# Designing a minibinder against the Acadianvirus head-to-tail stopper

The target is the head-to-tail stopper from Acadianvirus, possibly a single domain of it: MKWHRDANGVYTSGPFTVQHHAHAGGFWTADGPHVKACSWPTKRQAQIDAGQAASARAADPNVTPVVGDVVMVSGTRRGQITAIMRGDREPLYCIVFARGRKLCLFRREIEVIVP

The starting binder has 84 residues: MLRLTDRMELENTPETRARLLAFFRENFSDYLGEDSAELLSPSSMEPKSADESESTKVIPFPKAGITFIITFKGDTLIVERLER

In silico complex, binder last:
Amino acid sequence: MKWHRDANGVYTSGPFTVQHHAHAGGFWTADGPHVKACSWPTKRQAQIDAGQAASARAADPNVTPVVGDVVMVSGTRRGQITAIMRGDREPLYCIVFARGRKLCLFRREIEVIVP
Amino acid sequence: MLRLTDRMELENTPETRARLLAFFRENFSDYLGEDSAELLSPSSMEPKSADESESTKVIPFPKAGITFIITFKGDTLIVERLER
């Protein structure tokens, strides 16, 4: 699972955010799909919590994708969901690939993976 | 008043246009206005003119209070969903 530092005390990976809070002696939280609200003393513990949620989501073939999810397409191309066009039956997912190419795909054409 | 609720920017390819048509047919065909079936024909997803840098197609679904606007802008296709 790859983490990107967006700002001081702010780290992101796919749809997940790990963030430092300076008050109350300092603590870390993980936020994202299927993450329970918990406070952690360290960044690493918060990142492990997000990683467990990411692994659980990747193991579920029926998981509902969200914006920020990293996906595999055709077993070969890694992309990221940037937008979802809602529909009652068949949502349409905008996937960005390397070099900024954008495709729209249905749920059955994508596999949610660990970011 | 219509509000922008969803937006996508996509590569303008025949495959993308076919997927958009399938999306509209699967999710919204029951909400079309009367005598509007031609708005979801395959030809409806084609750019109108090679001479224009940008062209726009409007697909209203009045029974759902939703309108889609599709902008064809060279190699880029922009889809916008507007809701009442």

The site comprises target strands bearing Met85, Leu92, Cys94 and Arg101 to Leu105, the Arg86 to Glu90 loop, and nearby Phe106 and Glu109. The binder meets it mainly with its first helix and its first and fourth strands.

All structures and binding outcomes here are computed, not measured. Each design makes one or two swaps in the template, meaning the best design so far.

## Design 1: Glu9 to Leu, Arg19 to Ile

Problem: Binder Glu9 grazes target Cys94 and Lys102. Arg19, in the first helix, lies against target Cys104, Leu105 and Phe106 and forms a salt bridge with Glu109. What happens when both become hydrophobic?

Solution: Computed binding drops sharply. Leu9 makes no lasting contact, while Ile19 touches target Leu92, Cys104 and Phe106 but loses Leu105 and Glu109. The missing salt bridge is a plausible cause, though either swap could contribute.

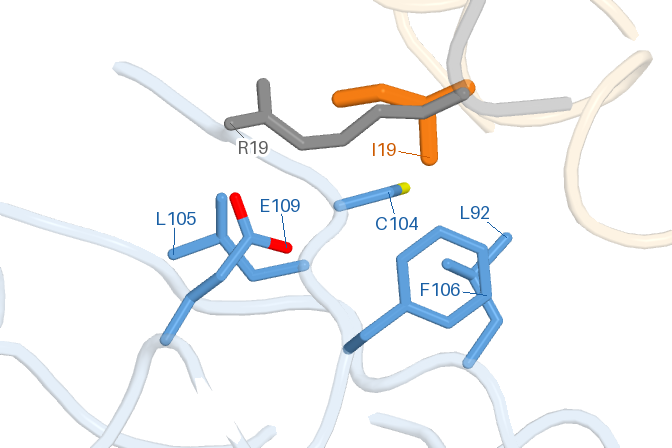
Binder Arg19 to Ile near target Phe106 and Glu109, with the old side chain gray, the new one orange and target residues blue. Each close-up shows one of several predicted models, with close polar atoms joined by dashes; the text follows the consensus of the predictions, so the two can differ.

## Design 2: Arg81 to Leu

Problem: On the binder's fourth strand, Arg81 rests on target Met85 and hydrogen-bonds to the backbone of Arg86, despite their like charges. How does a neutral leucine compare?

Solution: It scores below the template. Leu81 has no stable contact, and binder Asp6 also loses target Met85 and Arg86. The backbone bond probably outweighs the repulsion.

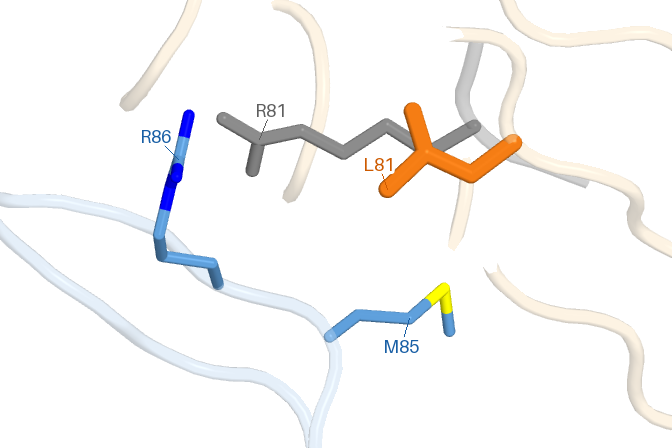
Binder Arg81 to Leu beside target Met85 and Arg86.

## Design 3: Phe23 to Tyr

Problem: Binder Phe23, in the first helix, sits against target Met85, Arg86, Glu90, Pro91, Leu92 and Phe106. What does an added hydroxyl do?

Solution: Computed binding goes up, and this design becomes the template. Tyr23 gives up target Glu90 and Pro91, keeps the rest and hydrogen-bonds to the Arg86 backbone. Adding a polar anchor while retaining the ring likely explains the gain.

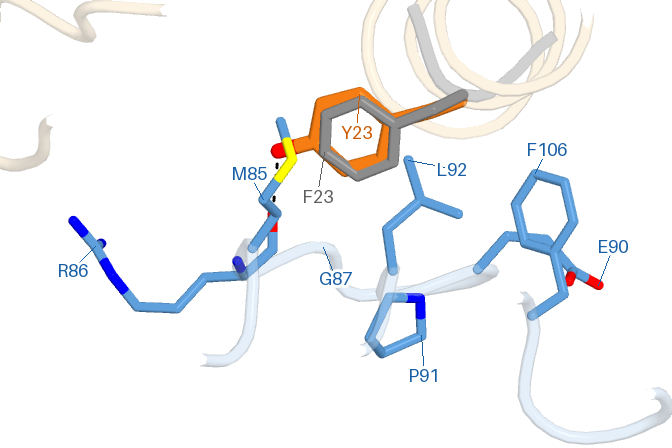
Binder Phe23 to Tyr among target Met85, Arg86, Leu92 and Phe106.

## Design 4: Arg81 to Met

Problem: Binder Arg81 still bonds to the backbone of target Arg86. Can long, flexible methionine take its place?

Solution: The design scores below the template. Met81 only brushes target Arg86, suggesting that length is not enough without a good hydrogen-bond donor.

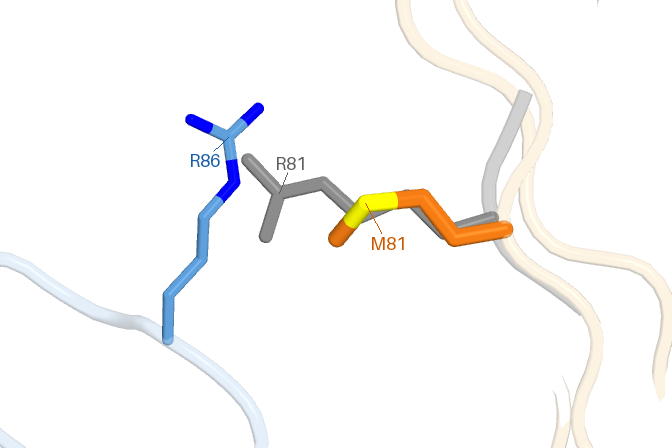
Binder Arg81 to Met beside target Arg86.

## Design 5: Ala22 to Leu

Problem: The binder's small helical Ala22 touches target Phe106. What does more bulk do here?

Solution: Computed binding holds about level, so the template stays. Leu22 touches the same ring, while binder Thr16 and Arg19 lose target Cys104. The extra bulk apparently brings no net benefit.

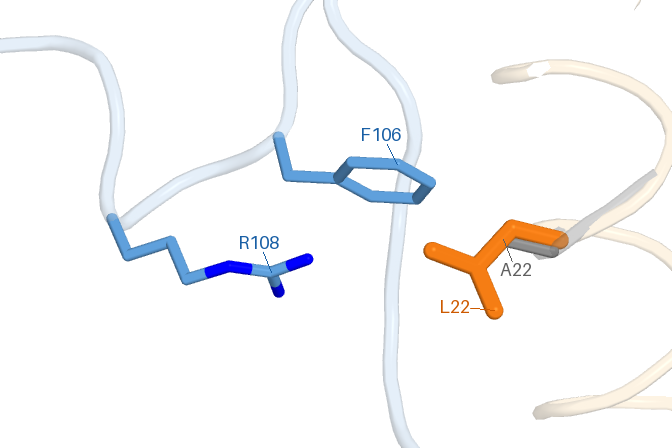
Binder Ala22 to Leu near target Phe106 and Arg108.

## Design 6: Glu11 to Tyr, Arg19 to Gln

Problem: Binder Glu11, on the first strand, touches target Lys102 and forms a salt bridge with Arg101, as Arg19 does with target Glu109. How do neutral, polar replacements fare?

Solution: They score far below the template. Tyr11 leans on target Arg101 and makes a backbone bond with Lys102. Gln19 hydrogen-bonds to target Glu109 but loses Leu105. Losing both salt bridges may be responsible, but the two effects cannot be separated.

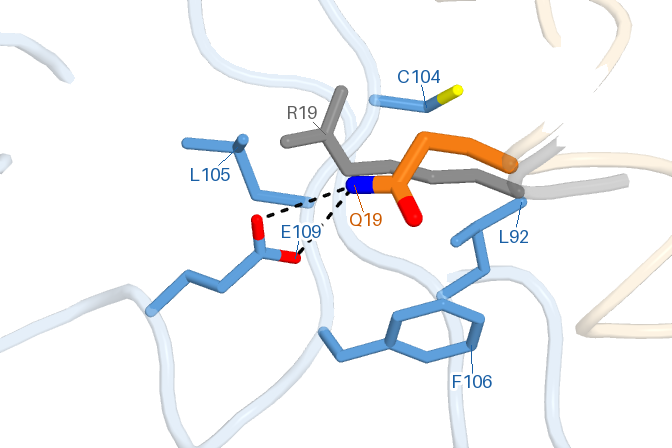
Binder Arg19 to Gln near target Cys104, Phe106 and Glu109.

## Design 7: Asp30 to Glu, Glu83 to Asp

Problem: Binder Asp30, in the first helix, has no regular target contact, while Glu83, on the fourth strand, forms a salt bridge with target Arg86. What if the two acids trade lengths?

Solution: The design scores level with the template and is set aside. Neither new residue holds a contact, and binder Arg81 loses its bond to target Arg86. The contacts do not explain why this costs so little.

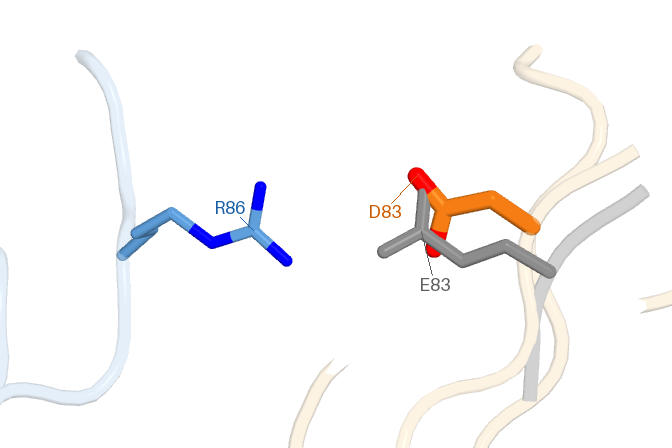
Binder Glu83 to Asp beside target Arg86.

## Design 8: Arg19 to Tyr

Problem: Binder Arg19 stretches over target Cys104, Leu105 and Phe106 to Glu109. How does an aromatic side chain compare?

Solution: Computed binding is essentially unchanged, and the template keeps arginine. Tyr19 touches all four target residues, adds Leu92 and hydrogen-bonds to Glu109. Broad packing with a polar tip seems able to replace the positive charge.

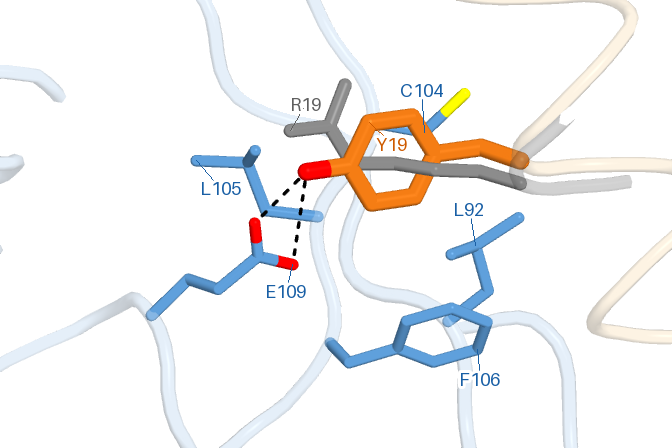
Binder Arg19 to Tyr near target Leu92, Phe106 and Glu109.

## Design 9: Ala22 to Asp

Problem: Binder Ala22 borders hydrophobic target Phe106. What does a negative charge do there?

Solution: The design roughly ties with the template, which remains. Asp22 still touches the ring. With leucine also tolerated, this position probably lies at the interface's forgiving edge.

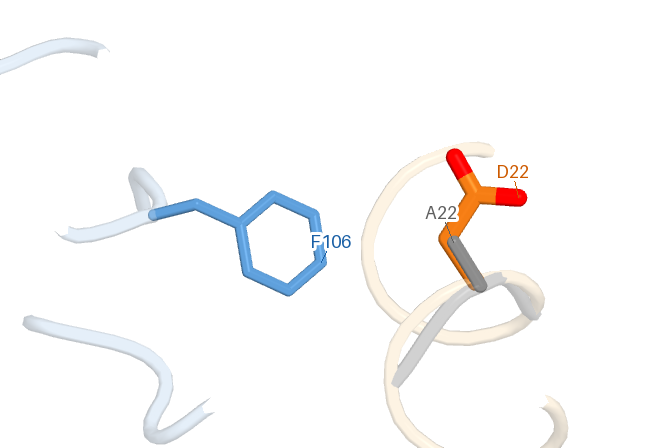
Binder Ala22 to Asp beside target Phe106.

## Design 10: Glu83 to Leu

Problem: Binder Glu83 pairs with the charge of target Arg86. How does a hydrophobic residue fare there?

Solution: Computed binding goes down, and Leu83 finds no lasting contact. Asp83 also lacked the salt bridge yet was tolerated alongside Glu30, so a nearby negative charge may matter more than direct pairing.

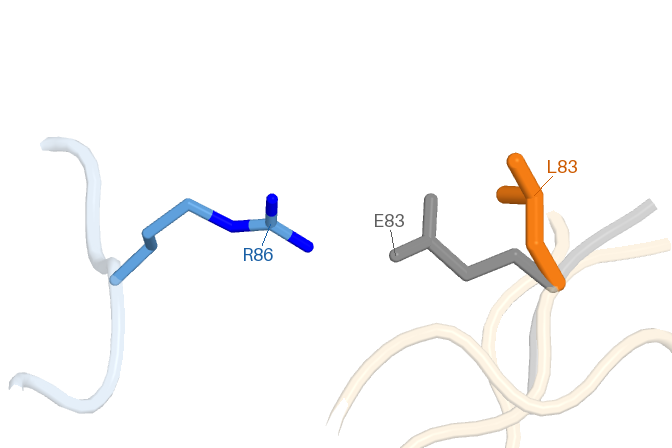
Binder Glu83 to Leu beside target Arg86.

## Design 11: Glu9 to Met, Arg19 to Leu

Problem: Binder Glu9 skims target Lys102, and Arg19 spans target Cys104, Leu105, Phe106 and Glu109. What do these two nonpolar replacements do?

Solution: The pair scores far below the template. Met9 holds no contact, and Leu19 keeps only target Phe106. Leucine probably lacks the reach and polar tip of arginine or tyrosine, although Met9 may share the blame.

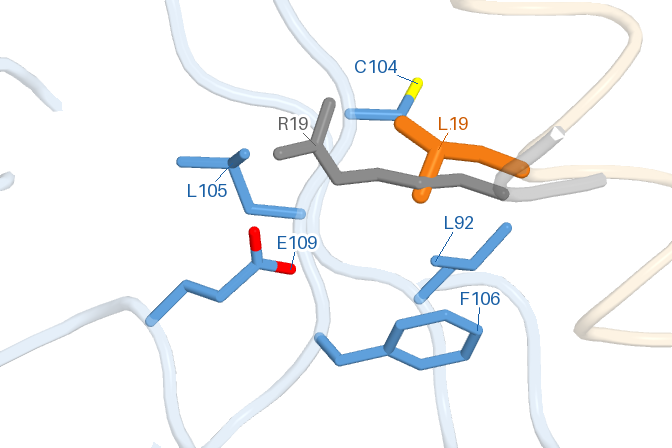
Binder Arg19 to Leu near target Phe106 and Glu109.

## Design 12: Arg19 to Glu

Problem: Binder Arg19 forms a salt bridge with target Glu109. What follows from reversing its charge?

Solution: Computed binding falls steeply, and the complex can no longer be modelled reliably. Repulsion from target Glu109 is a likely reason.

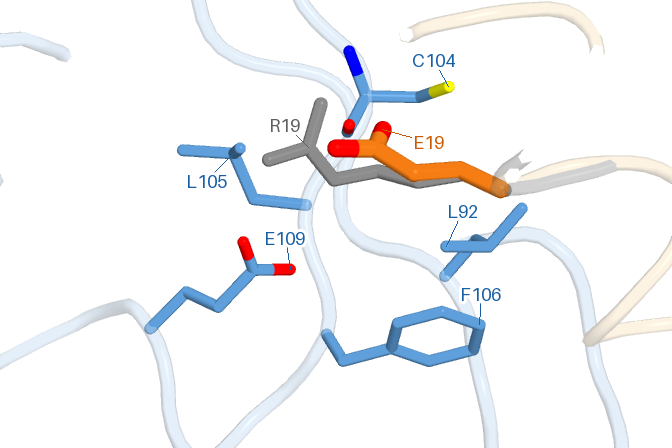
Binder Arg19 to Glu, overlaid on the template's pose near target Phe106 and Glu109.

## Design 13: Arg19 to Asp

Problem: Binder Arg19 crosses target Cys104, Leu105 and Phe106 on its way to Glu109. Does a shorter acid behave differently?

Solution: This design also scores far below the template, with its placement uncertain. Aspartate presumably offers both the opposite of the charge that suits target Glu109 and little surface for packing.

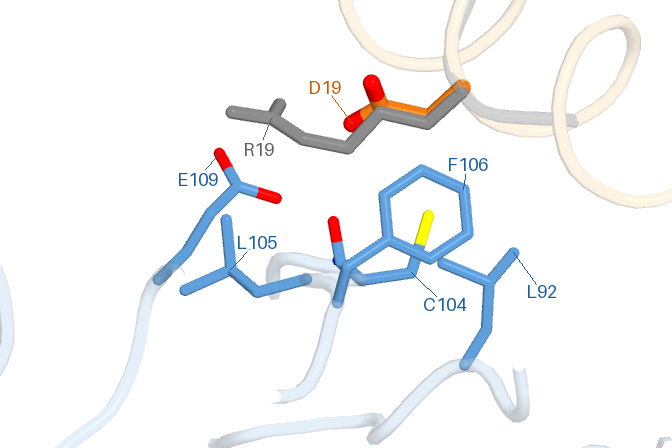
Binder Arg19 to Asp, overlaid on the template's pose near target Phe106 and Glu109.

## Design 14: Tyr23 to Gln

Problem: Binder Tyr23 nestles against target Met85, Arg86, Leu92 and Phe106 and bonds to the Arg86 backbone. Can glutamine, another hydrogen-bond donor, serve?

Solution: Computed binding plunges, and no dependable arrangement emerges. Since phenylalanine and tyrosine both work in the models, this hydrophobic patch seems to need the ring's bulk.

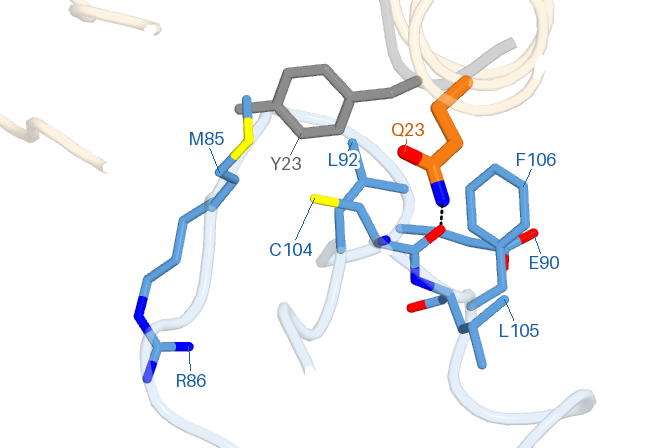
Binder Tyr23 to Gln near target Met85, Arg86, Leu92 and Phe106.

## Design 15: Glu26 to Trp

Problem: Binder Glu26, in the first helix, lies against the like-charged target Glu90. What does a large neutral ring change?

Solution: Computed binding hardly moves, and the template is retained. Trp26 rests on target Arg89 instead. Elsewhere, binder Asp6 and Met8 gain contacts while Thr16, Leu20 and Asn27 lose some, so the effects may cancel.

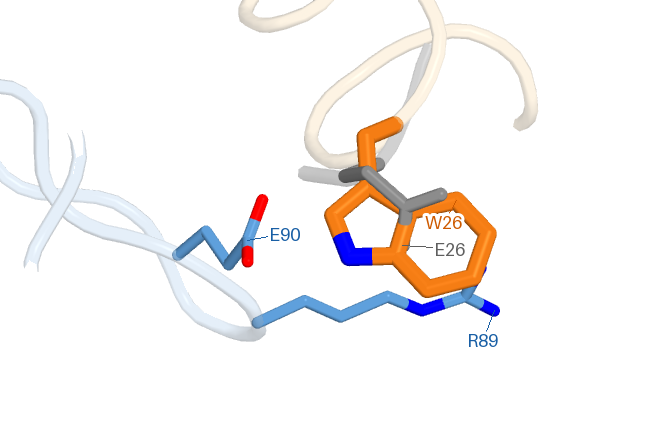
Binder Glu26 to Trp beside target Arg89 and Glu90.

## Design 16: Arg81 to Gln

Problem: Binder Arg81 donates a hydrogen bond to the backbone of target Arg86. How does an uncharged donor compare?

Solution: It scores below the template. Gln81 makes only glancing contact with target Arg86. Taken with leucine and methionine, this suggests that the position needs both reach and a donor.

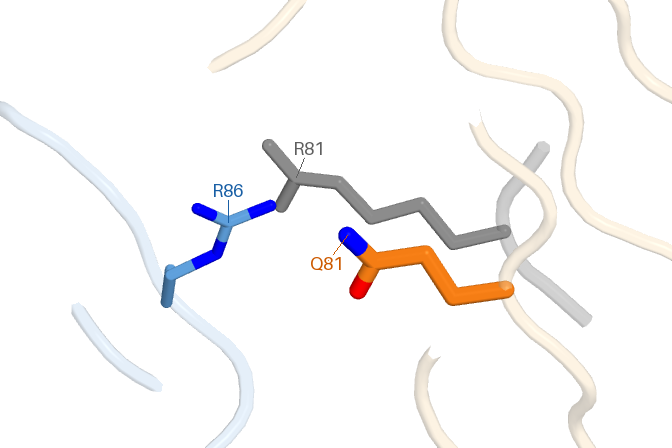
Binder Arg81 to Gln beside target Arg86.

## Design 17: Asn27 to Ile

Problem: Binder Asn27, in the first helix, touches target Gly87 and Glu90 and hydrogen-bonds to the backbone of Asp88, Arg89 and Glu90. What does a similarly sized hydrophobic residue do?

Solution: The design scores far below the template and yields no trustworthy model of the complex. Isoleucine's side chain cannot hydrogen-bond, which probably leaves the target loop unanchored.

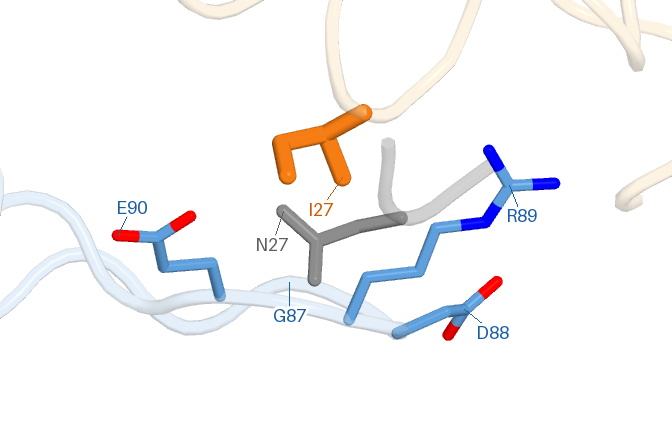
Binder Asn27 to Ile beside target Gly87, Asp88, Arg89 and Glu90.

## Design 18: Glu11 to Lys, Phe28 to Trp

Problem: Binder Glu11 pairs with target Arg101 and touches Lys102, while Phe28, in the first helix, grazes target Arg86. How do a reversed charge and a larger ring fare together?

Solution: Computed binding goes down a long way. Lys11 loses the salt bridge and only skims target Lys102, and Trp28 remains marginal. Repulsion from those basic target residues is plausible, but Trp28 could also contribute.

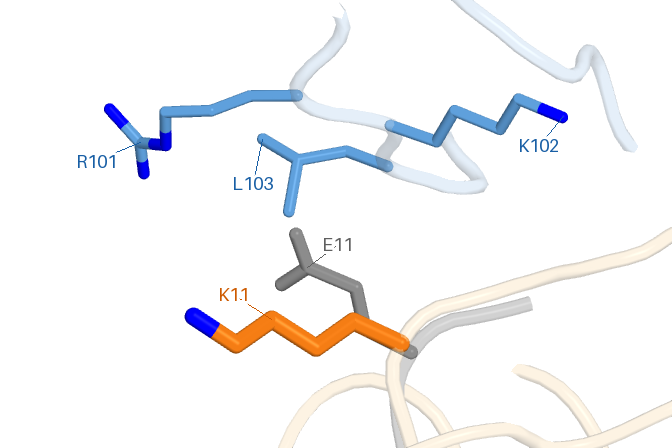
Binder Glu11 to Lys near target Arg101, Lys102 and Leu103.

## Design 19: Asp6 to Glu, Thr16 to Val

Problem: Binder Asp6, on the first strand, now only brushes target Ile84 and Arg86. Thr16, in the first helix, touches target Cys104. What comes of lengthening one and making the other nonpolar?

Solution: The design scores above the template and replaces it. Glu6 lies against target Met85 and Arg86, forming a salt bridge with Arg86 and a hydrogen bond to its backbone. Val16 touches target Leu103 as well as Cys104, and binder Met8 gains target Ala83, Ile84 and Tyr93. Longer reach and better hydrophobic packing may both help, but neither swap is tested alone.

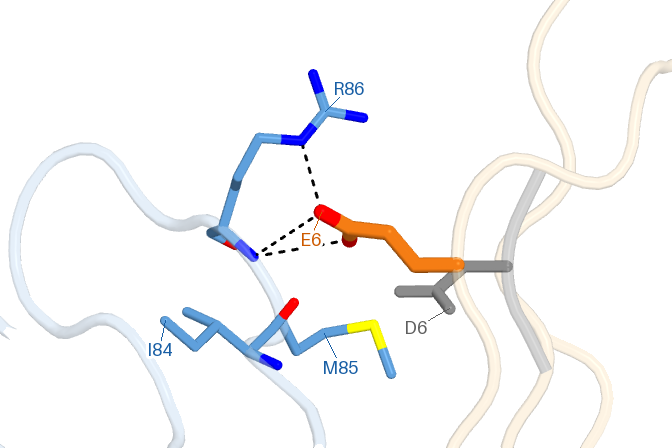
Binder Asp6 to Glu beside target Ile84, Met85 and Arg86.

## The resulting binder

The best design overall carries Asp6 to Glu, Thr16 to Val and Phe23 to Tyr. It scores far above the start, with a confidently predicted interface.

Its sequence is: MLRLTERMELENTPEVRARLLAYFRENFSDYLGEDSAELLSPSSMEPKSADESESTKVIPFPKAGITFIITFKGDTLIVERLER

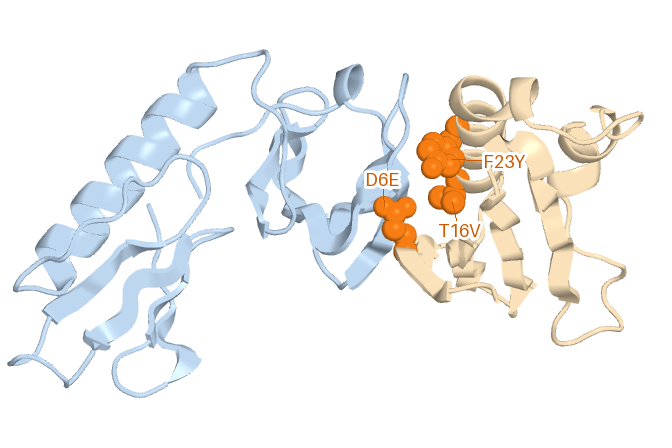
The whole complex, with the target pale blue, the binder pale orange and side chains that differ from the start as orange spheres.

## What this target wants

The predictions favor three anchors on the binder's first helix. Position 19 suits a long, polar-tipped arginine or tyrosine that covers target Cys104 to Phe106 and reaches Glu109. Position 23 suits an aromatic ring, preferably tyrosine, against target Met85, Leu92 and Phe106. Position 27 suits asparagine, which bonds to the target loop's backbone.

Around target Arg86, the predictions favor binder Arg81 and an acid at 83. Less certainly, because their swaps come in pairs, they favor Glu6, Val16, and Glu11 facing target Arg101. Binder Met8, Leu10, Phe68 and Val79 supply hydrophobic packing but are never varied. Positions 22 and 26 tolerate the replacements tried.

The predictions argue against acids at binder position 19, losing the ring at 23, and nonpolar replacements at 27, 81 or 83. Aliphatic residues or glutamine at 19 also look risky, though they appear only in double swaps.